# Exploring a minibinder's interface with an XkdN-like protein

The target is an XkdN-like protein from Bacillaceae.

Target sequence: MANTSQDVLSAFLTAEIKVEKPVSIPRLGVELIVKALDGKTIGKINEQSTHYVVRGSKREPQLDEQKFGGLLIASACTNISFGDPQMLERYSASDAGDCVQKALLAGEMAKLTKEIMKISGFEDFNDQIEEAKN

Starting binder: SGENLQVLKRFAVRNPASFMMFFHFYKNDLRAFLRKKGVSSETIERLVKAMRDIGNFAMAHRDDKEAVGRFVEKKLGEISEDVLGLLAEFMRQQ

Structure prediction before any mutation:
């Protein structure tokens, strides 16, 4: 269904500026509050998590998935800083992303990254595939 | 280049973050889906590796749509249109 220009304008003018969601971490008895990340931020995290390897005659990017997940969570979490000196000391971590990897269980990281992906808009793949037909 | 290749190319070019995030979270479900559809293990792993490379490249070069498009064609060009069609089908179900 196509919207009118006025419908589109109204949607942008009334949109929530911040998109946040609590994610329960039962082991710790807390909820972590995560915010939506835009493509620029995800791009920076991807760059920080990427190194290059030689494959045949070319250099190709290789994503460190654990580092990406750690930085994604550290960037999105709003109610605690994983880069806080107390946190870095407690978990013997070199930075916020490393702290996430050491402070959370693999399943907890998976839960958080999935929720961050969803609120950041990475869940309407059917629509994107249908649009790519054009 | 077939129709499914072009759809996947346009998806990666237009939505590089979505392509990379999709692969990151659904690669194992994709393996299972393709195996159930009778795709050989060799072909599955070739496709999965190509998608990983595409996601990495598309994010790293997201401002250069032509480069991403050429990279997708290079990586998926040797995979049959039927298999690419199954990939597109799987992506639509997520």
């Amino acid at each position: 269904m196509a919207n009118t220009s006025q419908d589109v304008l109204s949607a942008f003018l009334t949109a929530e500026i911040k998109v946040e969601k609590p994610v329960s971490i039962p082991r710790l008895g807390v909820e972590l509050i995560v915010k939506a990340l835009d493509g620029k931020t995800i791009g920076k995290i991807n760059e920080q998590s990427t190194h290059y390897v030689v494959r045949g005659s070319k250099r190709e990017p290789q994503l460190d998935e654990q580092k990406f997940g750690g930085l994604l969570i550290a960037s999105a979490c709003t109610n605690i800083s994983f880069g806080d000196p107390q946190m870095l000391e407690r978990y013997s971590a070199s930075d916020a992303g490393d702290c996430v990897q050491k402070a959370l269980l693999a399943g907890e990281m998976a839960k958080l990254t999935k929720e961050i992906m969803k609120i950041s808009g990475f869940e309407d793949f059917n629509d994107q595939i249908e649009e790519a037909k054009n | 280049s077939g129709e499914n290749l072009q759809v996947l190319k346009r998806f990666a070019v237009r939505n590089p973050a979505s392509f990379m995030m999709f692969f990151h979270f659904y690669k194992n479900d994709l393996r299972a889906f393709l195996r159930k559809k009778g795709v050989s293990s060799e072909t599955i792993e070739r496709l999965v590796k190509a998608m990983r490379d595409i996601g990495n490249f598309a994010m790293a070069h997201r401002d250069d749509k032509e480069a991403v498009g050429r990279f997708v064609e290079k990586k998926l060009g040797e995979i049959s249109e039927d298999v690419l069609g199954l990939l597109a089908e799987f992506m639509r179900q997520q």

All structures here are computed, and each outcome comes from comparing predicted interfaces rather than from measurement.

## Mutant 1

Q: What do R10Y, M21W and F22W do to the starting binder?

A: Predicted binding is greatly reduced. Originally, binder Arg10 hydrogen-bonds to the target's backbone at Ala132 and Lys133, Met21 nestles among target Phe68, Met117 and Phe122, and binder Phe22 meets target Phe125. Two tryptophans may crowd this surface, but the mutant cannot be placed reliably.

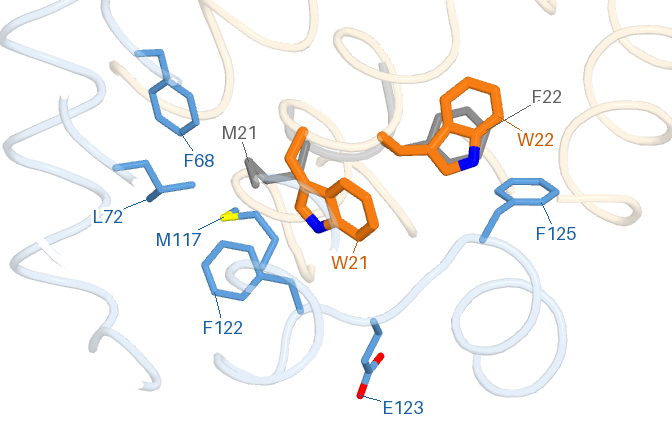
M21W and F22W near target Phe68, Met117, Phe122 and Phe125, with old side chains gray, new ones orange and target residues blue. The close-ups each come from a single predicted structure, whose polar contacts are dashed; the text follows the consensus of the predictions, so the two can differ.

## Mutant 2

Q: How does N15H, in the loop after helix 1, fare?

A: Predicted binding is essentially unchanged. Histidine keeps asparagine's contact with target Gln128 and adds a hydrogen bond to Glu131, to no clear benefit. The start remains the running best.

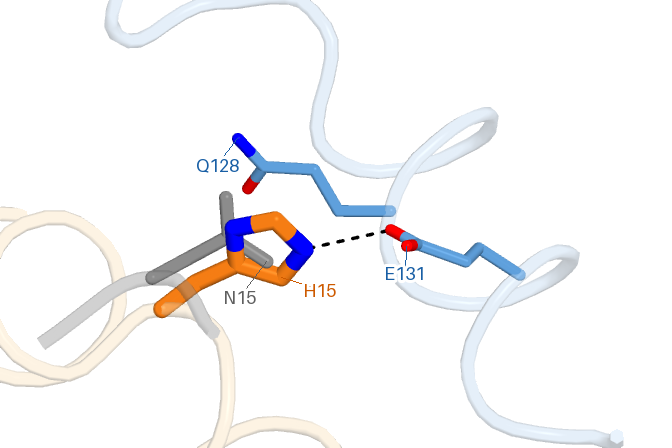
N15H beside target Gln128 and Glu131.

## Mutant 3

Q: What follows from R52Y, F57N and Q94M?

A: The mutant underperforms in silico, and its placement is uncertain. Binder Arg52 and Gln94 only graze the target, whereas Phe57 rests against target Pro61, a nonpolar contact that asparagine may serve poorly.

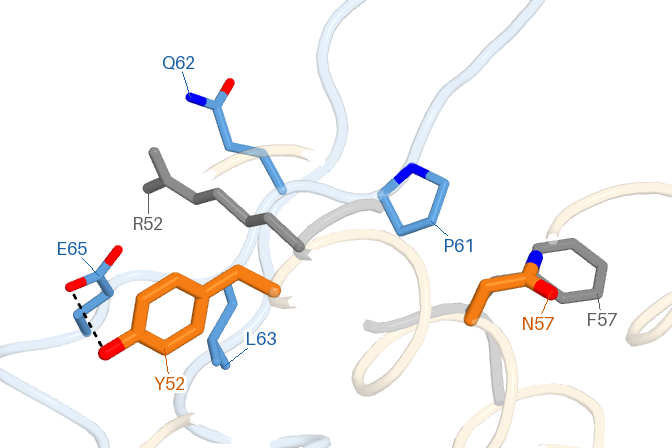
R52Y and F57N near target Pro61, Gln62, Leu63 and Glu65.

## Mutant 4

Q: What about F25D, M59Y and A60E?

A: They are predicted to impair binding severely. Beforehand, binder Phe25 covers target Thr113, Lys114 and Met117, while binder Met59 meets target Asn46 and binder Ala60 contributes little contact. Burying aspartate's charge could be costly, though no dependable structure confirms this.

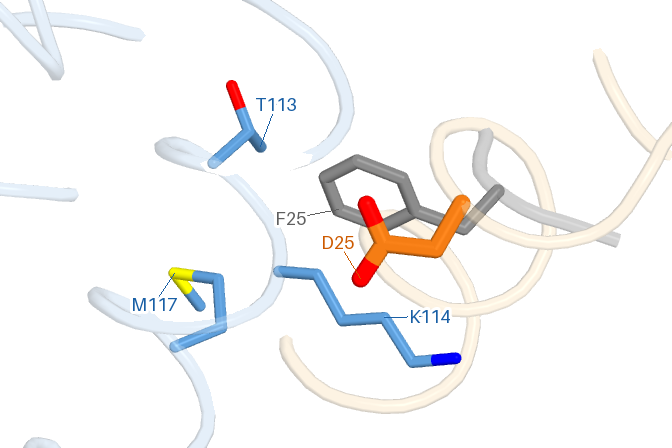
F25D facing target Thr113, Lys114 and Met117.

## Mutant 5

Q: How do N15R, F25V and R92Q compare with the start?

A: Predicted binding is greatly improved, making this the running best. Binder Arg15 adds a salt bridge to target Glu131, and the smaller binder Val25 keeps phenylalanine's partners. In helix 5, Gln92 removes a positive charge near target Lys133 and hydrogen-bonds to target Asn126 and Glu130. Better charge matching probably helps, but no change is isolated.

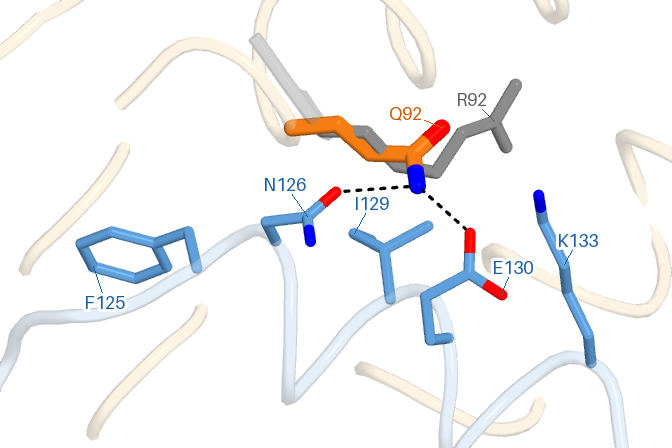
R92Q beside target Asn126, Ile129, Glu130 and Lys133.

## Mutant 6

Q: Does R52A, in helix 3, matter?

A: It is about level by the score and is not kept. Binder Arg52 only brushes target Glu65 here, so alanine, with no lasting contact, apparently gives up little.

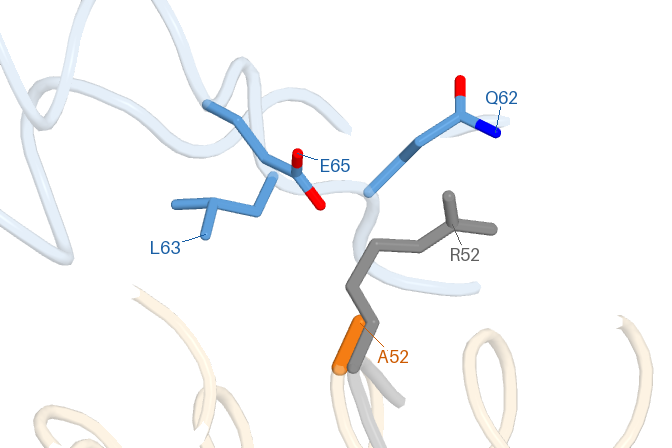
R52A near target Gln62, Leu63 and Glu65.

## Mutant 7

Q: What happens with R15N, M21Y and D29E?

A: The mutant is predicted to bind more weakly. Binder Tyr21 additionally reaches target Ile42, and binder Glu29 forms a salt bridge with target Lys114. However, the bridge to target Glu131 disappears, along with some helix 2 packing, and these losses may outweigh the gains.

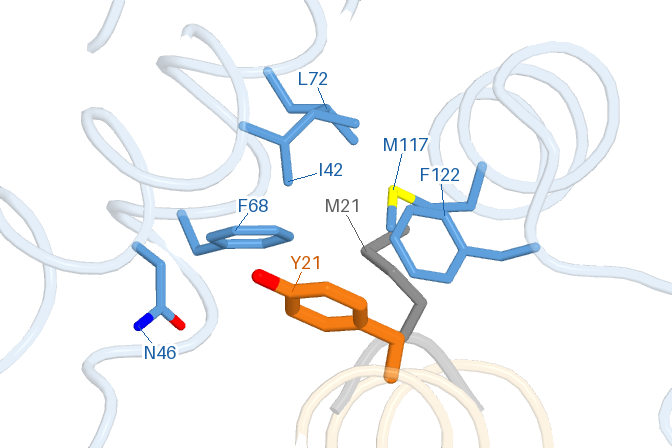
M21Y among target Ile42, Phe68, Met117 and Phe122.

## Mutant 8

Q: What is the effect of N56D, in helix 3?

A: It is far superior by the score and joins the running best. Where binder Asn56 simply leans on target Leu63, aspartate hydrogen-bonds to that residue's backbone and also touches target Gln62. Binder Arg52 gains a bond to the same backbone. Aspartate is a strong hydrogen-bond acceptor and plausibly anchors the helix to this strand.

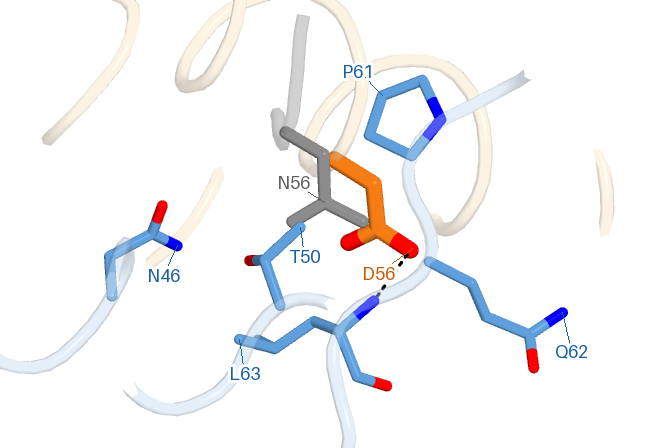
N56D alongside target Pro61, Gln62 and Leu63.

## Mutant 9

Q: Where do R15K, D56E and A60L leave the design?

A: Predicted binding is reduced. Binder Lys15 preserves the salt bridge to target Glu131. The longer Glu56 of the binder hydrogen-bonds to target Asn46 and Thr50, but both bonds to target Leu63 vanish, and binder position 60 trades target Pro61 for Glu47. A less favorable seating of helix 3 may be responsible.

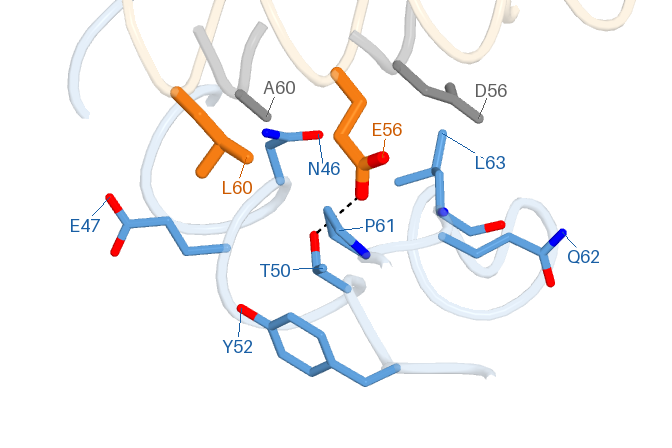
D56E and A60L near target Asn46, Glu47, Thr50, Pro61 and Leu63.

## Mutant 10

Q: What do R15Q, M20D and Q92L bring?

A: The result is far inferior by the score, with no trustworthy binding geometry. Chemically, the changes remove the charge paired with target Glu131, put an acid where methionine meets target Phe68, and discard the amide bonded to target Asn126 and Glu130. Any could contribute.

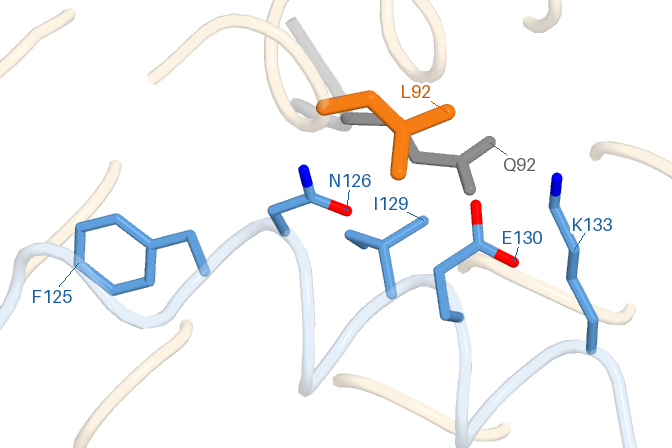
Q92L near target Asn126, Ile129 and Glu130.

## Mutant 11

Q: How does the binder respond to R10L, F11G and M59F?

A: It underperforms badly in silico. Binder Leu10 loses arginine's hydrogen bond to target Ala132, and Gly11 lacks the ring that lay across target Phe125, Gln128 and Ile129. Binder Phe59 adds contact with target Gly43, seemingly too little to offset a loosened helix 1.

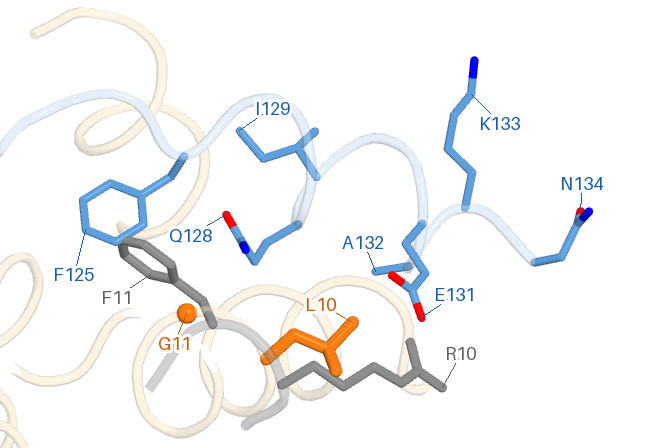
R10L and F11G opposite target Phe125, Gln128, Ile129 and Ala132.

## Mutant 12

Q: What does D56S do alone?

A: Predicted binding is about unchanged, and the running best keeps Asp56. Serine exchanges the bond to target Leu63 for bonds to Asn46 and Thr50, suggesting that this position needs suitable hydrogen bonds more than a negative charge.

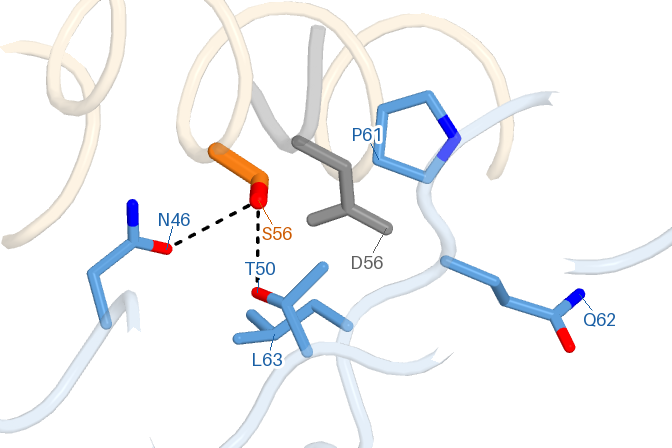
D56S near target Asn46, Thr50 and Leu63.

## Mutant 13

Q: And M20L, in helix 2?

A: It is predicted to impair binding. Leucine retains contact with target Phe68 and adds Asn46, but helix 3 loses contacts with target Pro61, Gln62 and Leu63. The branched side chain may shift how that helix sits.

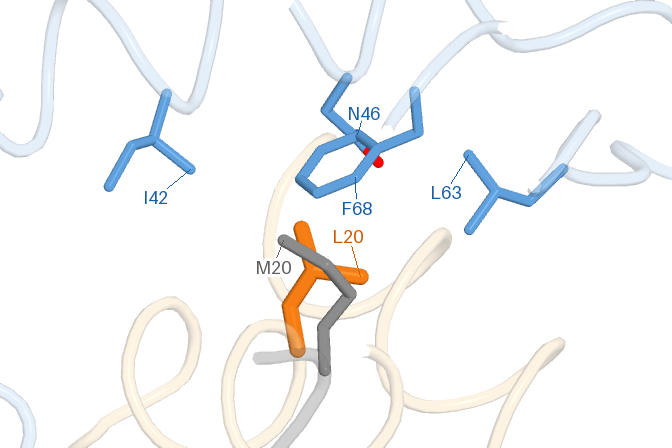
M20L beside target Ile42, Asn46, Leu63 and Phe68.

## Mutant 14

Q: What comes of F22S, Y26R and K27A?

A: Predicted binding is sharply reduced. Binder Ser22 offers target Phe125 less surface than phenylalanine does. Binder Arg26 gives up tyrosine's contact with target Met117 and brings positive charge near Lys114, while binder Ala27 loses the salt bridge to target Glu65. All three are plausible costs.

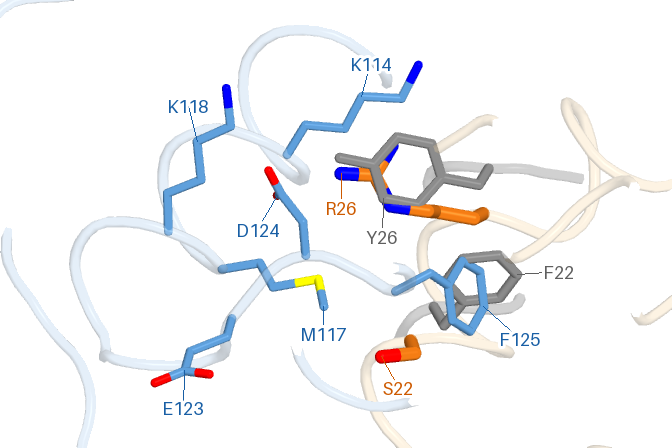
Y26R and F22S near target Lys114, Met117 and Phe125.

## Mutant 15

Q: How do M20L, D56S and A60R behave together?

A: The mutant outperforms the running best in silico and replaces it. Binder Leu20 touches target Asn46 and Phe68, binder Ser56 hydrogen-bonds to that same asparagine, and binder Arg60 extends alanine's contact with target Pro61 to Glu47. Neither M20L nor D56S helps alone, so the gain may come from arginine or from the combination.

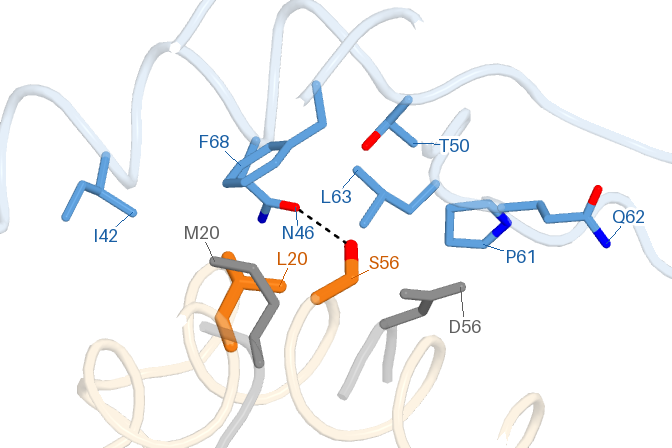
D56S and M20L around target Asn46, Leu63 and Phe68.

## Mutant 16

Q: What results from V25N, R52I and Q92L?

A: The design is inferior by the score. Binder Asn25 keeps only target Met117 among valine's partners. Binder Ile52 loses the salt bridge that arginine now makes with target Glu65, and binder Leu92 bonds to target Asn126 only through backbone, losing Glu130. Each loss may play a part.

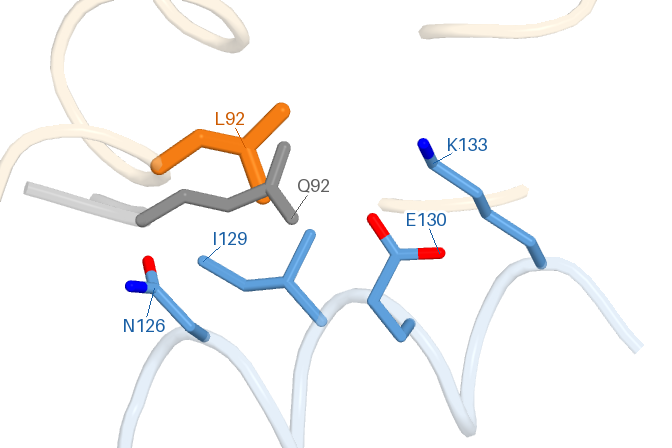
Q92L beside target Asn126, Ile129, Glu130 and Lys133.

## Mutant 17

Q: How do R15L, S18W and Y26S fare?

A: The mutant is predicted to bind much more weakly. Binder Leu15 cannot form the salt bridge to target Glu131, and binder Ser26 leaves target Lys114 and Met117. Binder Trp18 reaches target Phe122 and Phe125 but sacrifices serine's hydrogen bond to Gln128. The added aromatic contact apparently cannot compensate.

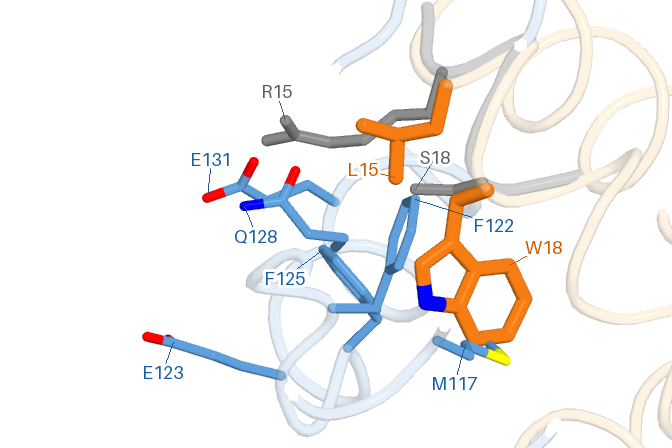
S18W and R15L near target Phe122, Phe125, Gln128 and Glu131.

## The overall best and what the target wants

Mutant 15 is the overall best, far superior to the start by the score. It carries N15R, M20L, F25V, N56S, A60R and R92Q.

Final binder: SGENLQVLKRFAVRRPASFLMFFHVYKNDLRAFLRKKGVSSETIERLVKAMRDIGSFAMRHRDDKEAVGRFVEKKLGEISEDVLGLLAEFMQQQ

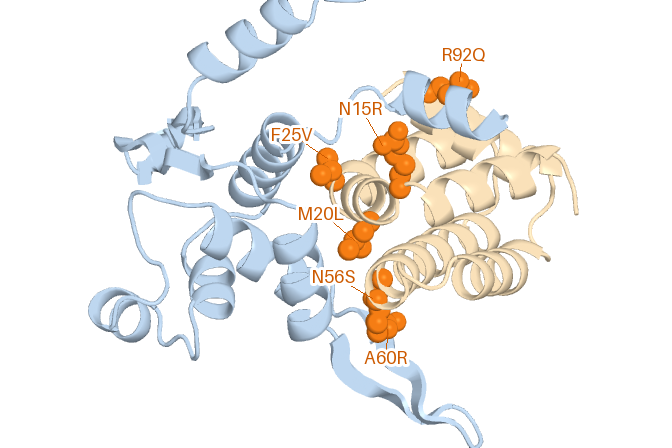
The final complex, with the target pale blue, the binder pale orange and side chains that differ from the start as orange spheres.

The predictions favor a nonpolar center, with binder Phe11, Leu20, Met21, Phe22, Val25 and Tyr26 covering target Phe68, Met117, Phe122, Phe125 and Ile129. Around it, they favor matched polar groups on the binder: a positive charge at 15 for target Glu131, others at 27 and 52 for target Glu65, serine at 18 for target Gln128, and glutamine at 92 for target Asn126 and Glu130. Most of these preferences are inferred from grouped changes.

The clearest single effect is at binder position 56, where aspartate outperforms asparagine in silico and serine does about as well as aspartate. Leucine at 20 is favored only in company with Ser56 and Arg60.

The predictions disfavor mutants that put acids at binder positions 20 or 25, place tryptophans at both 21 and 22, strip the rings from 11, 22 or 26, or set positive charge beside target Lys114 or Lys133.